The target is a DUF192 domain-containing protein from Croceicoccus, or possibly one domain of it. Its site combines a helical stretch with neighboring loops, mixing charged and hydrophobic side chains.

Target sequence: MISLKTGAFPLAVAGSMLLGLGASACTQAEAPATSAAEAEASVIHPVSGLPVVPLTITSGGKDILFDVEYTTDAKSEMKGLMFRQSLGPNEGMIFPNEVMSPGAPPAPRSFWMKNTVIPLDLIFIAPDSTIESIAANAEPYSLDPIASQGAVIGVLEIAGGRAAELGLQPGDKIAWEKP

Starting minibinder sequence: MSEEDFEYYEEVIEELFDIFFEAYEKGNEELMDFLRQKARRILNQLDEEDREALIESLREHDEYLKEKYGVSLLPR

Predicted complex (target, then binder):
């Protein structure tokens, strides 16, 4: 589900591209407009109500695109992905430190899996916008703190096991848009 | 801050007190420190007036822990 978008909701659109028909020239396509991420700040996740923004991880010379929920205040940060039943393979949630502490310098962060029913990979993001460390397959429901190694500017949570599937590693670059 | 938001943060921190006491009973210092950080994160994003009001509403919980067990969840 999702999130996005889609209206698949606008079924008509996705289907084909507009004219879809033979050689059609349709025109141009702005299918990218349907790459929801570019619809930008208007994209709202149907479960959390949070903005969904594009996030790019560059690993092994390739860009991997995610659509991530963006936490916007203390309440959304505390709720996180609690009770979420599933995440798609290129979905996740970004927790930017700037949101809670505007202007403050980067700082260590710790998270937990309280009320979190699916496993997650927690990806800690260094001040230079690279992966600092990855806590893979965090255990559902665990209250054990999961900490960054040092100062970070944000934390990305994605489906457990996904970082390994993609071959992500410390030093890979991450960039996201603000809503 | 709205009354609903105040009550929400109050409930969240009250739950942190419960977990904090369980951590104390088990000697889990790492979890105790994590819970202090969580409480500070909530408090520090509030303006001063709201922060003081929320600390005051929870002060009896923290004073009980300080007096009886010598530990504290809330910032000094």
């Amino acid at each position: 589900m999702i999130s996005l978008k889609t209206g698949a909701f606008p079924l008509a659109v996705a289907g084909s591209m507009l004219l879809g028909l033979g050689a059609s020239a349709c025109t141009q396509a702005e299918a990218p407009a349907t790459s929801a991420a570019e619809a930008e700040a208007s994209v709202i996740h149907p479960v959390s109500g949070l903005p969904v923004v594009p996030l790019t991880i560059t690993s092994g010379g390739k860009d991997i695109l995610f659509d991530v929920e963006y936490t916007t205040d203390a309440k959304s940060e505390m709720k996180g992905l609690m009770f979420r039943q599933s995440l798609g393979p290129n979905e996740g949630m970004i927790f930017p430190n700037e949101v809670m502490s505007p202007g403050a310098p980067p700082a260590p962060r710790s998270f937990w899996m309280k009320n979190t029913v699916i496993p997650l990979d927690l990806i800690f993001i260094a001040p230079d916008s690279t992966i600092e460390s990855i806590a893979a397959n965090a255990e559902p429901y665990s209250l054990d703190p999961i900490a960054s190694q040092g100062a970070v500017i944000g934390v990305l949570e994605i489906a457990g096991g996904r970082a390994a599937e993609l071959g992500l590693q410390p030093g890979d670059k991450i960039a996201w848009e603000k809503p | 801050m709205s009354e609903e938001d105040f009550e929400y943060y109050e409930e969240v921190i009250e739950e942190l007190f419960d977990i904090f006491f369980e951590a104390y009973e088990k000697g889990n210092e790492e979890l105790m420190d994590f819970l202090r950080q969580k409480a500070r994160r909530i408090l520090n994003q509030l303006d001063e007036e709201d922060r003081e009001a929320l600390i005051e509403s929870l002060r009896e919980h923290d004073e009980y822990l300080k007096e009886k067990y010598g530990v504290s969840l809330l910032p000094r």

Every structure here, and every gain, loss or tie, is a computational estimate and not a measurement. Each step swaps binder residues in the incumbent, the best design so far.

The first step makes Leu31Phe and Lys38Phe in helix 2. Both old residues touch target Trp112, and Leu31 also meets Pro145. The thing to know about this pair is that it greatly weakens the predicted interaction. The binder moves, with Phe31 adding target Leu143 and Phe38 adding target Leu18, Leu19 and Met78. Two rings may be too bulky here.

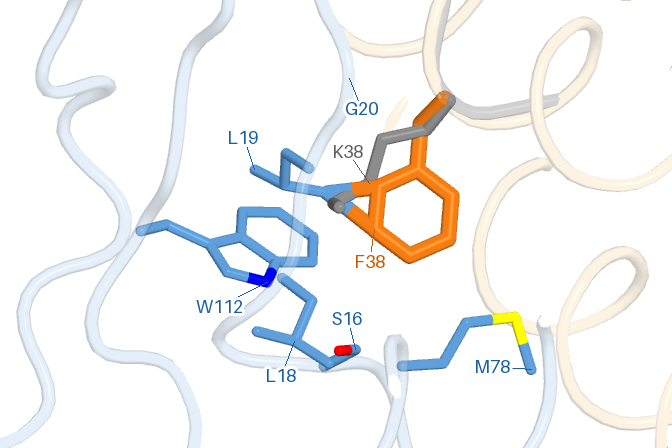
Lys38Phe near target Leu18, Leu19, Met78 and Trp112, with the old side chain gray, the new one orange and target residues blue. These views use one predicted model apiece and draw its polar contacts as dashes; the text goes by what most predictions agree on, which may be fewer bonds.

Next, Glu15Tyr replaces helix 1's salt bridge to target Lys114, while Leu31Ser shrinks a side chain against target Trp112 and Pro145. The mutant is expected to bind far less avidly than the incumbent. No reliable placement emerges, plausibly because a charge pair and a hydrophobic contact are lost together.

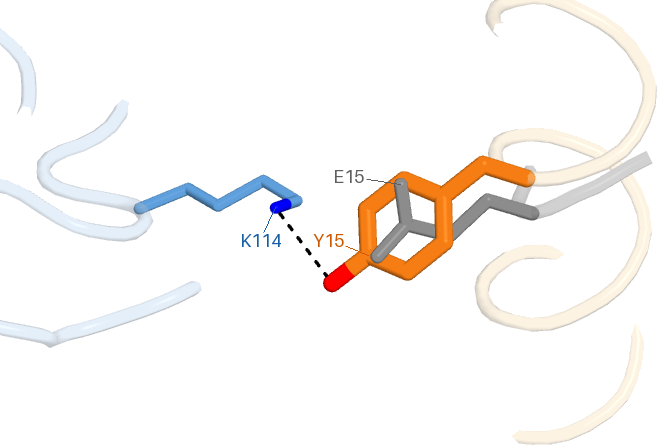
Glu15Tyr with target Lys114.

Tyr8Phe alters a ring lying against target Lys75 and Met78, and Gln45Ser shortens a residue touching target Ala74 and Met100. In simulations, this variant is predicted to bind more favorably, and it becomes the incumbent. Phe8 adds target Lys79, Ser45 keeps only Met100, and binder Tyr9 hydrogen-bonds to the Lys75 backbone. A ring without its hydroxyl may sit better along the lysines' carbon chains, though either swap could be responsible.

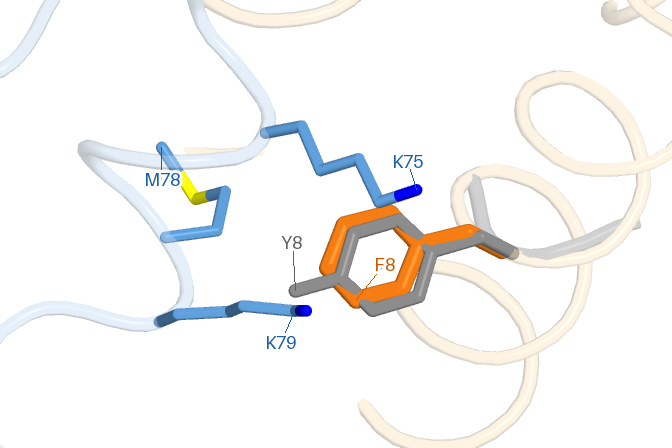
Tyr8Phe with target Lys75, Met78 and Lys79.

Glu15Asp shortens the partner of target Lys114, and Asp18Asn neutralizes a residue with no lasting target contact. These swaps leave the predicted interaction about the same, so the incumbent stays. Asp15 keeps the salt bridge, suggesting that charge matters more than reach.

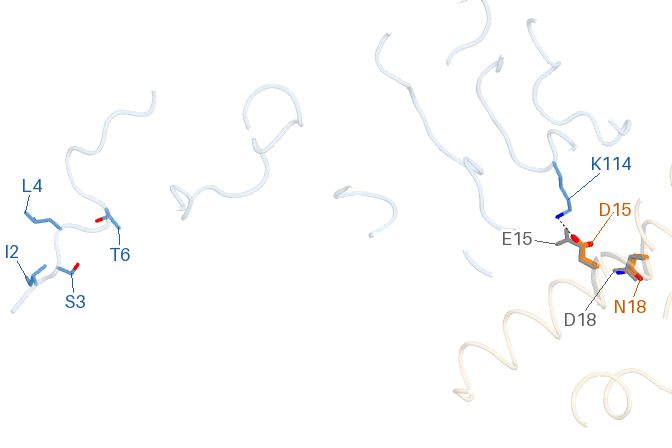
Glu15Asp and Asp18Asn near target Leu4 and Lys114.

Asp18Leu, again off the interface, comes with Leu31Phe and Phe34Tyr. Leu31 touches target Trp112 and Pro145, while Phe34 covers both plus Ser110 and Phe111. The mutant is expected to bind much less avidly. As the binder resettles, its Leu18 finds target Leu4, but Phe31 and Ile19 lose Trp112, and Tyr34 loses Phe111. Added bulk probably disrupts this cluster.

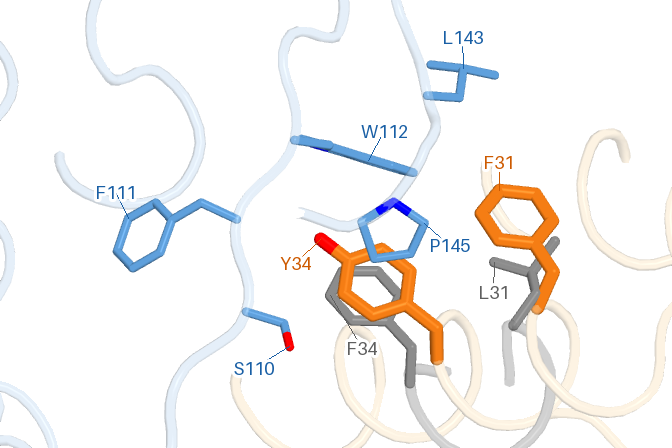
Phe34Tyr and Leu31Phe around target Phe111, Trp112, Leu143 and Pro145.

The next step combines Tyr9Leu, Lys38Met and Arg41Met. Tyr9 contacts target Ala74 and Lys75, Lys38 touches Trp112, and Arg41 bridges to Glu77 beside Met100 and Arg109. The modelled variant binds about as favorably as the incumbent and is set aside. In a shifted arrangement, Leu9 keeps only Ala74, while Met38 and binder Val12 gain target Met78. Met41 gives up the salt bridge but also the like-charge encounter with Arg109, so the effects may cancel.

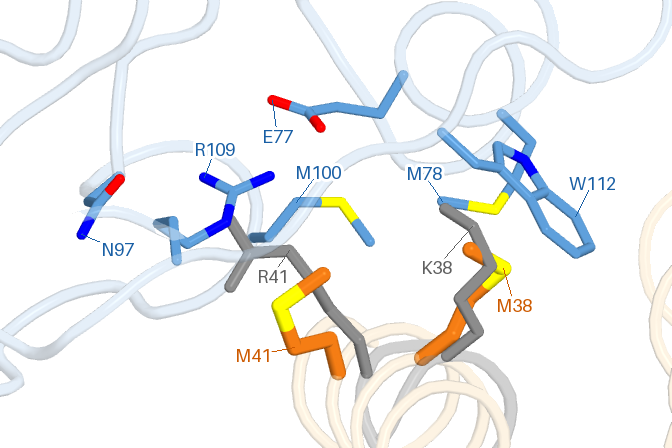
Arg41Met and Lys38Met near target Glu77, Met78, Met100, Arg109 and Trp112.

Phe8Tyr restores a hydroxyl beside target Lys75, Met78 and Lys79, while Tyr9Ile replaces the hydrogen-bond donor to the Lys75 backbone. Together they weaken the predicted interaction. Tyr8 loses Lys79, and Ile9 trades Ala74 and Lys75 for Met78. This fits a preference for Phe8 without isolating it.

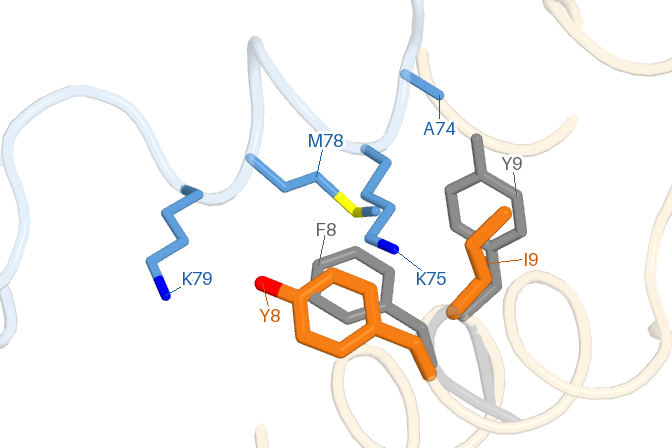
Phe8Tyr and Tyr9Ile with target Ala74, Lys75, Met78 and Lys79.

Glu15Ser and Ile19Val shrink two neighbors of target Lys114, the second of which also touches Trp112. This mutant is expected to bind less avidly than the incumbent. Ser15 only grazes the lysine, Val19 meets just target Leu143, and binder Leu31 loses Trp112. The shorter side chains seem unable to hold this patch together.

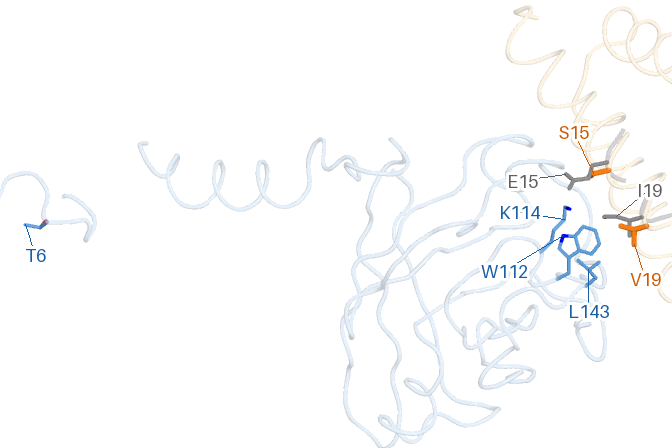
Ile19Val and Glu15Ser near target Trp112, Lys114 and Leu143.

Glu4Trp, Tyr9Glu and Glu14Met all fall in helix 1. Glu4 brushes target Lys75, Tyr9 rests against it and Ala74, and Glu14 makes no regular contact. In simulations, the variant's computed binding is far less favorable. Neither Trp4 nor Met14 engages, Glu9 scarcely reaches Ala74, and the displaced binder loses its Asp5 salt bridge to target Lys75. A carboxylate probably substitutes poorly for a ring here.

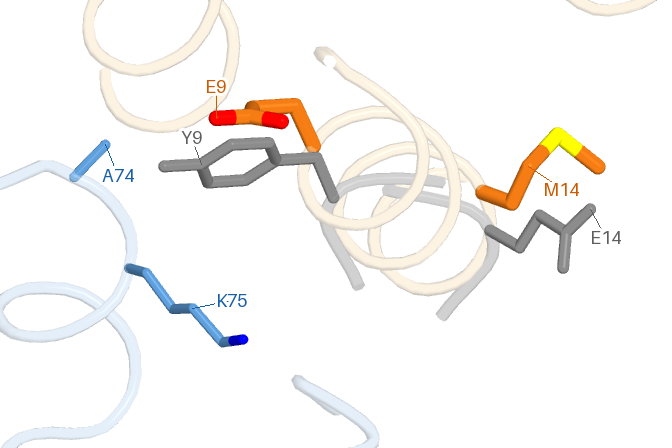
Tyr9Glu and Glu14Met with target Ala74 and Lys75.

Glu15Gln removes the charge facing target Lys114, while Leu16Met and Leu35Ser replace two leucines touching target Trp112. The thing to know about this trio is that it sharply weakens the predicted interaction. Gln15 hydrogen-bonds to the lysine and Met16 keeps the tryptophan, but Ser35 and binder Lys38 lose it. The missing charge and reduced hydrophobic cover are both plausible causes.

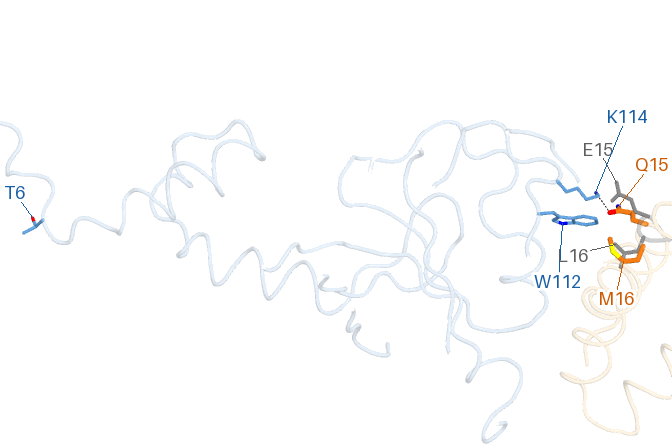
Glu15Gln and Leu16Met near target Trp112 and Lys114.

Tyr9Leu returns, now with Leu16Met and Arg76Gln. Tyr9 contacts target Ala74 and Lys75, Leu16 touches Trp112, and Arg76 lies in a loop off the interface. The mutant is expected to bind more avidly, and it becomes the incumbent. The binder repositions, with Leu9 against Ala74 and neither Met16 nor Gln76 holding the target. Binder Val12 and Lys38 gain target Met78 as Phe8 releases it. That repacking may help, but no single swap can be credited.

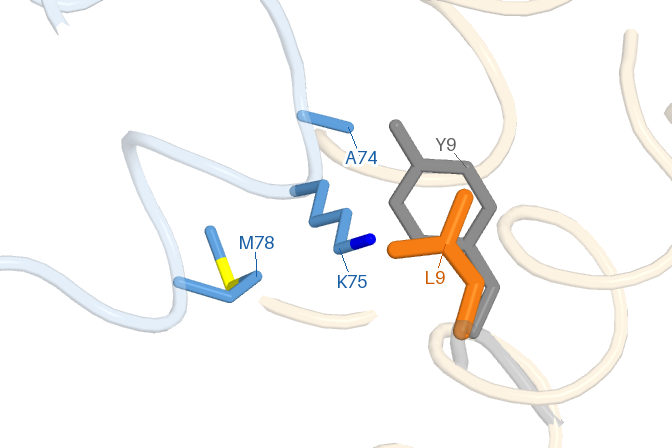
Tyr9Leu with target Ala74, Lys75 and Met78.

Glu30Arg reverses a charge beside target Pro145, and Arg41Met replaces the residue spanning target Glu77, Met100 and Arg109. The modelled variant binds about as favorably, leaving the incumbent in place. With the binder shifted, Arg30 hydrogen-bonds to the Pro145 backbone and Met41 keeps only Met100. Neither original charge appears essential.

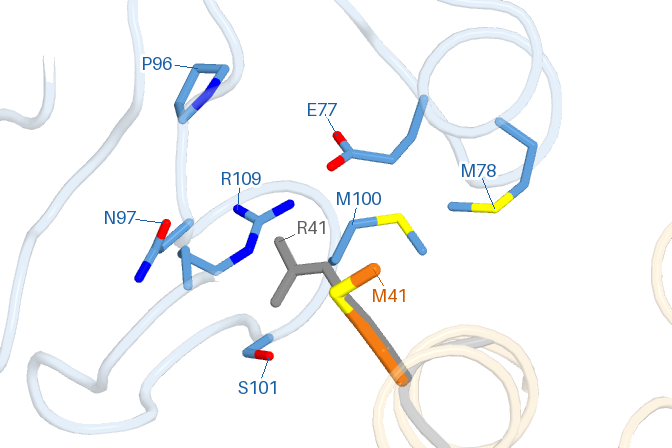
Arg41Met near target Glu77, Met100 and Arg109.

Glu15Leu, Leu31Thr and Ile42Asp alter, respectively, the salt bridge to target Lys114, the contact with Trp112 and Pro145, and the contact with Met78. They greatly weaken the predicted interaction, and no trustworthy complex forms. Each probably mismatches its surroundings, putting a hydrocarbon beside a charge or a polar group against a hydrophobic surface.

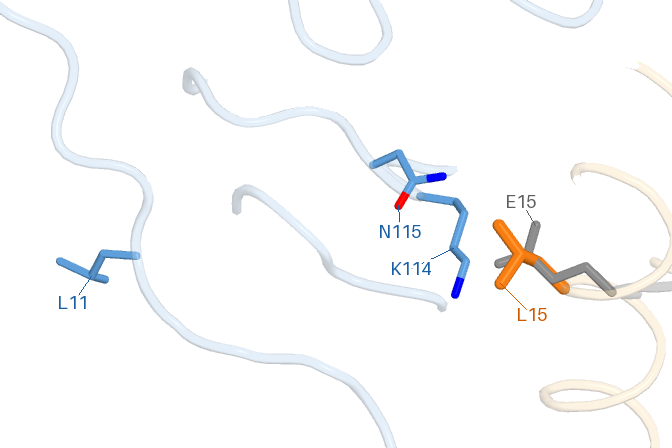
Glu15Leu near target Leu11, Lys114 and Asn115.

Lys38Met and Arg41Met now appear by themselves. Lys38 touches target Met78 and Trp112, and Arg41 still pairs with target Glu77. The mutant is expected to bind much as the incumbent does, and is not kept. Despite some movement, Met38 retains both partners and Met41 lies against target Met100 and Arg109. These positions seem to work mainly through their long carbon chains.

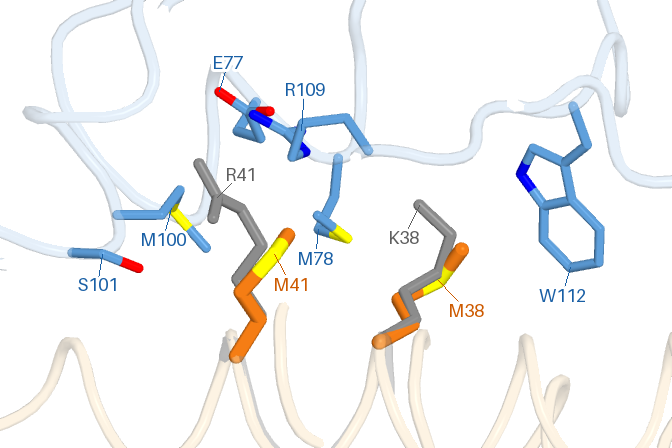
Arg41Met and Lys38Met with target Glu77, Met78, Met100, Arg109 and Trp112.

Glu15Asp and Glu30Arg revisit the partners of target Lys114 and Pro145. In simulations, the variant is predicted to bind about as favorably as the incumbent, which stays. The binder adjusts, Asp15 preserves the salt bridge, and Arg30 again reaches the proline's backbone. That hydrogen bond brings no evident gain, perhaps because water would serve as well.

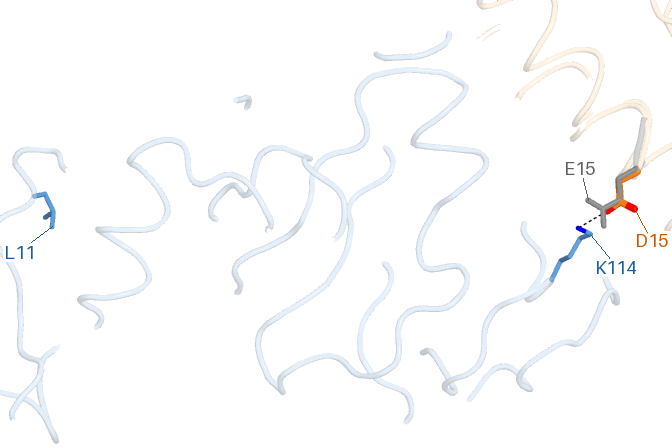
Glu15Asp near target Leu11 and Lys114.

Leu9Val shortens the contact with target Ala74, Phe17Met changes a residue off the interface, and Phe34Met replaces the ring over target Ser110, Phe111, Trp112 and Pro145. These swaps weaken the predicted interaction. As the binder moves, Val9 switches to target Lys75 and Met78, Met34 keeps all the ring's partners, and binder Gln37 and Lys38 gain hydrogen bonds to the target backbone. The contacts do not explain the loss.

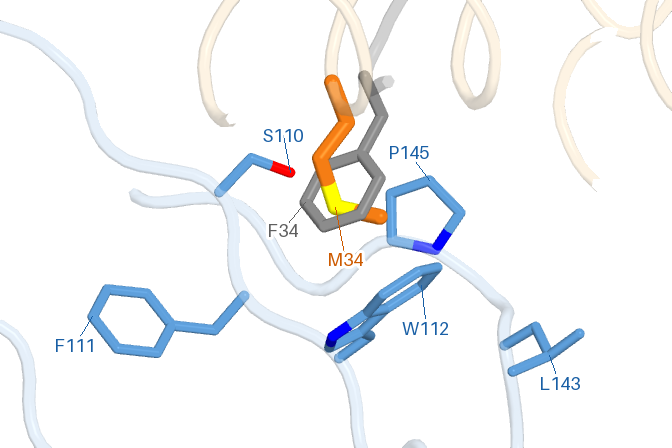
Phe34Met with target Ser110, Phe111, Trp112 and Pro145.

The best design therefore carries Tyr8Phe, Gln45Ser, Tyr9Leu, Leu16Met and Arg76Gln. It has a confidently modelled interface and is predicted to bind far better than the start.

Final sequence: MSEEDFEFLEEVIEEMFDIFFEAYEKGNEELMDFLRQKARRILNSLDEEDREALIESLREHDEYLKEKYGVSLLPQ

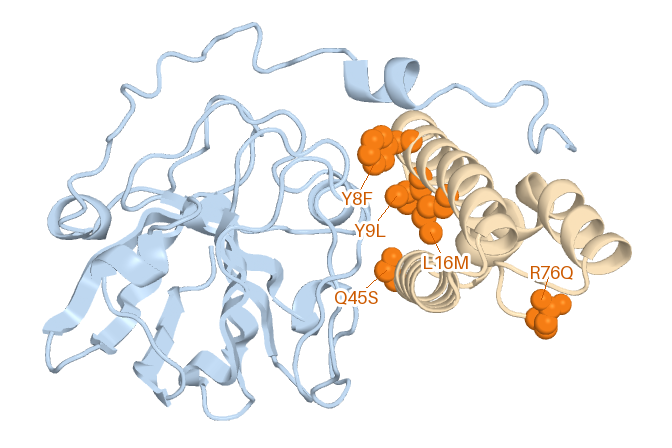
The final complex, with the target pale blue, the binder pale orange and the side chains that differ from the start as orange spheres.

The predictions favor a close hydrophobic fit around target Trp112 and Pro145, supplied by binder Ile19, Leu31, Phe34 and Leu35. Every variant that enlarges, shrinks or adds polarity to these fares worse, though always alongside other swaps. Binder position 15 appears to need an acid, Glu or Asp, facing target Lys114.

Along the target's helix, the predictions favor binder Phe8 against Lys75 and Lys79, Asp5 paired with Lys75, and Leu9 at Ala74. Binder Val12 and Ile42 give target Met78 nonpolar cover, and a small Ser45 suffices at target Met100. Binder positions 38 and 41 accept long, flexible chains, charged or not, and position 30 takes either charge. The choices to avoid are those that accompany the largest predicted losses: rings at 31 or 38, small polar residues at 31 or 35, acids at 9 or 42, and an uncharged residue at 15.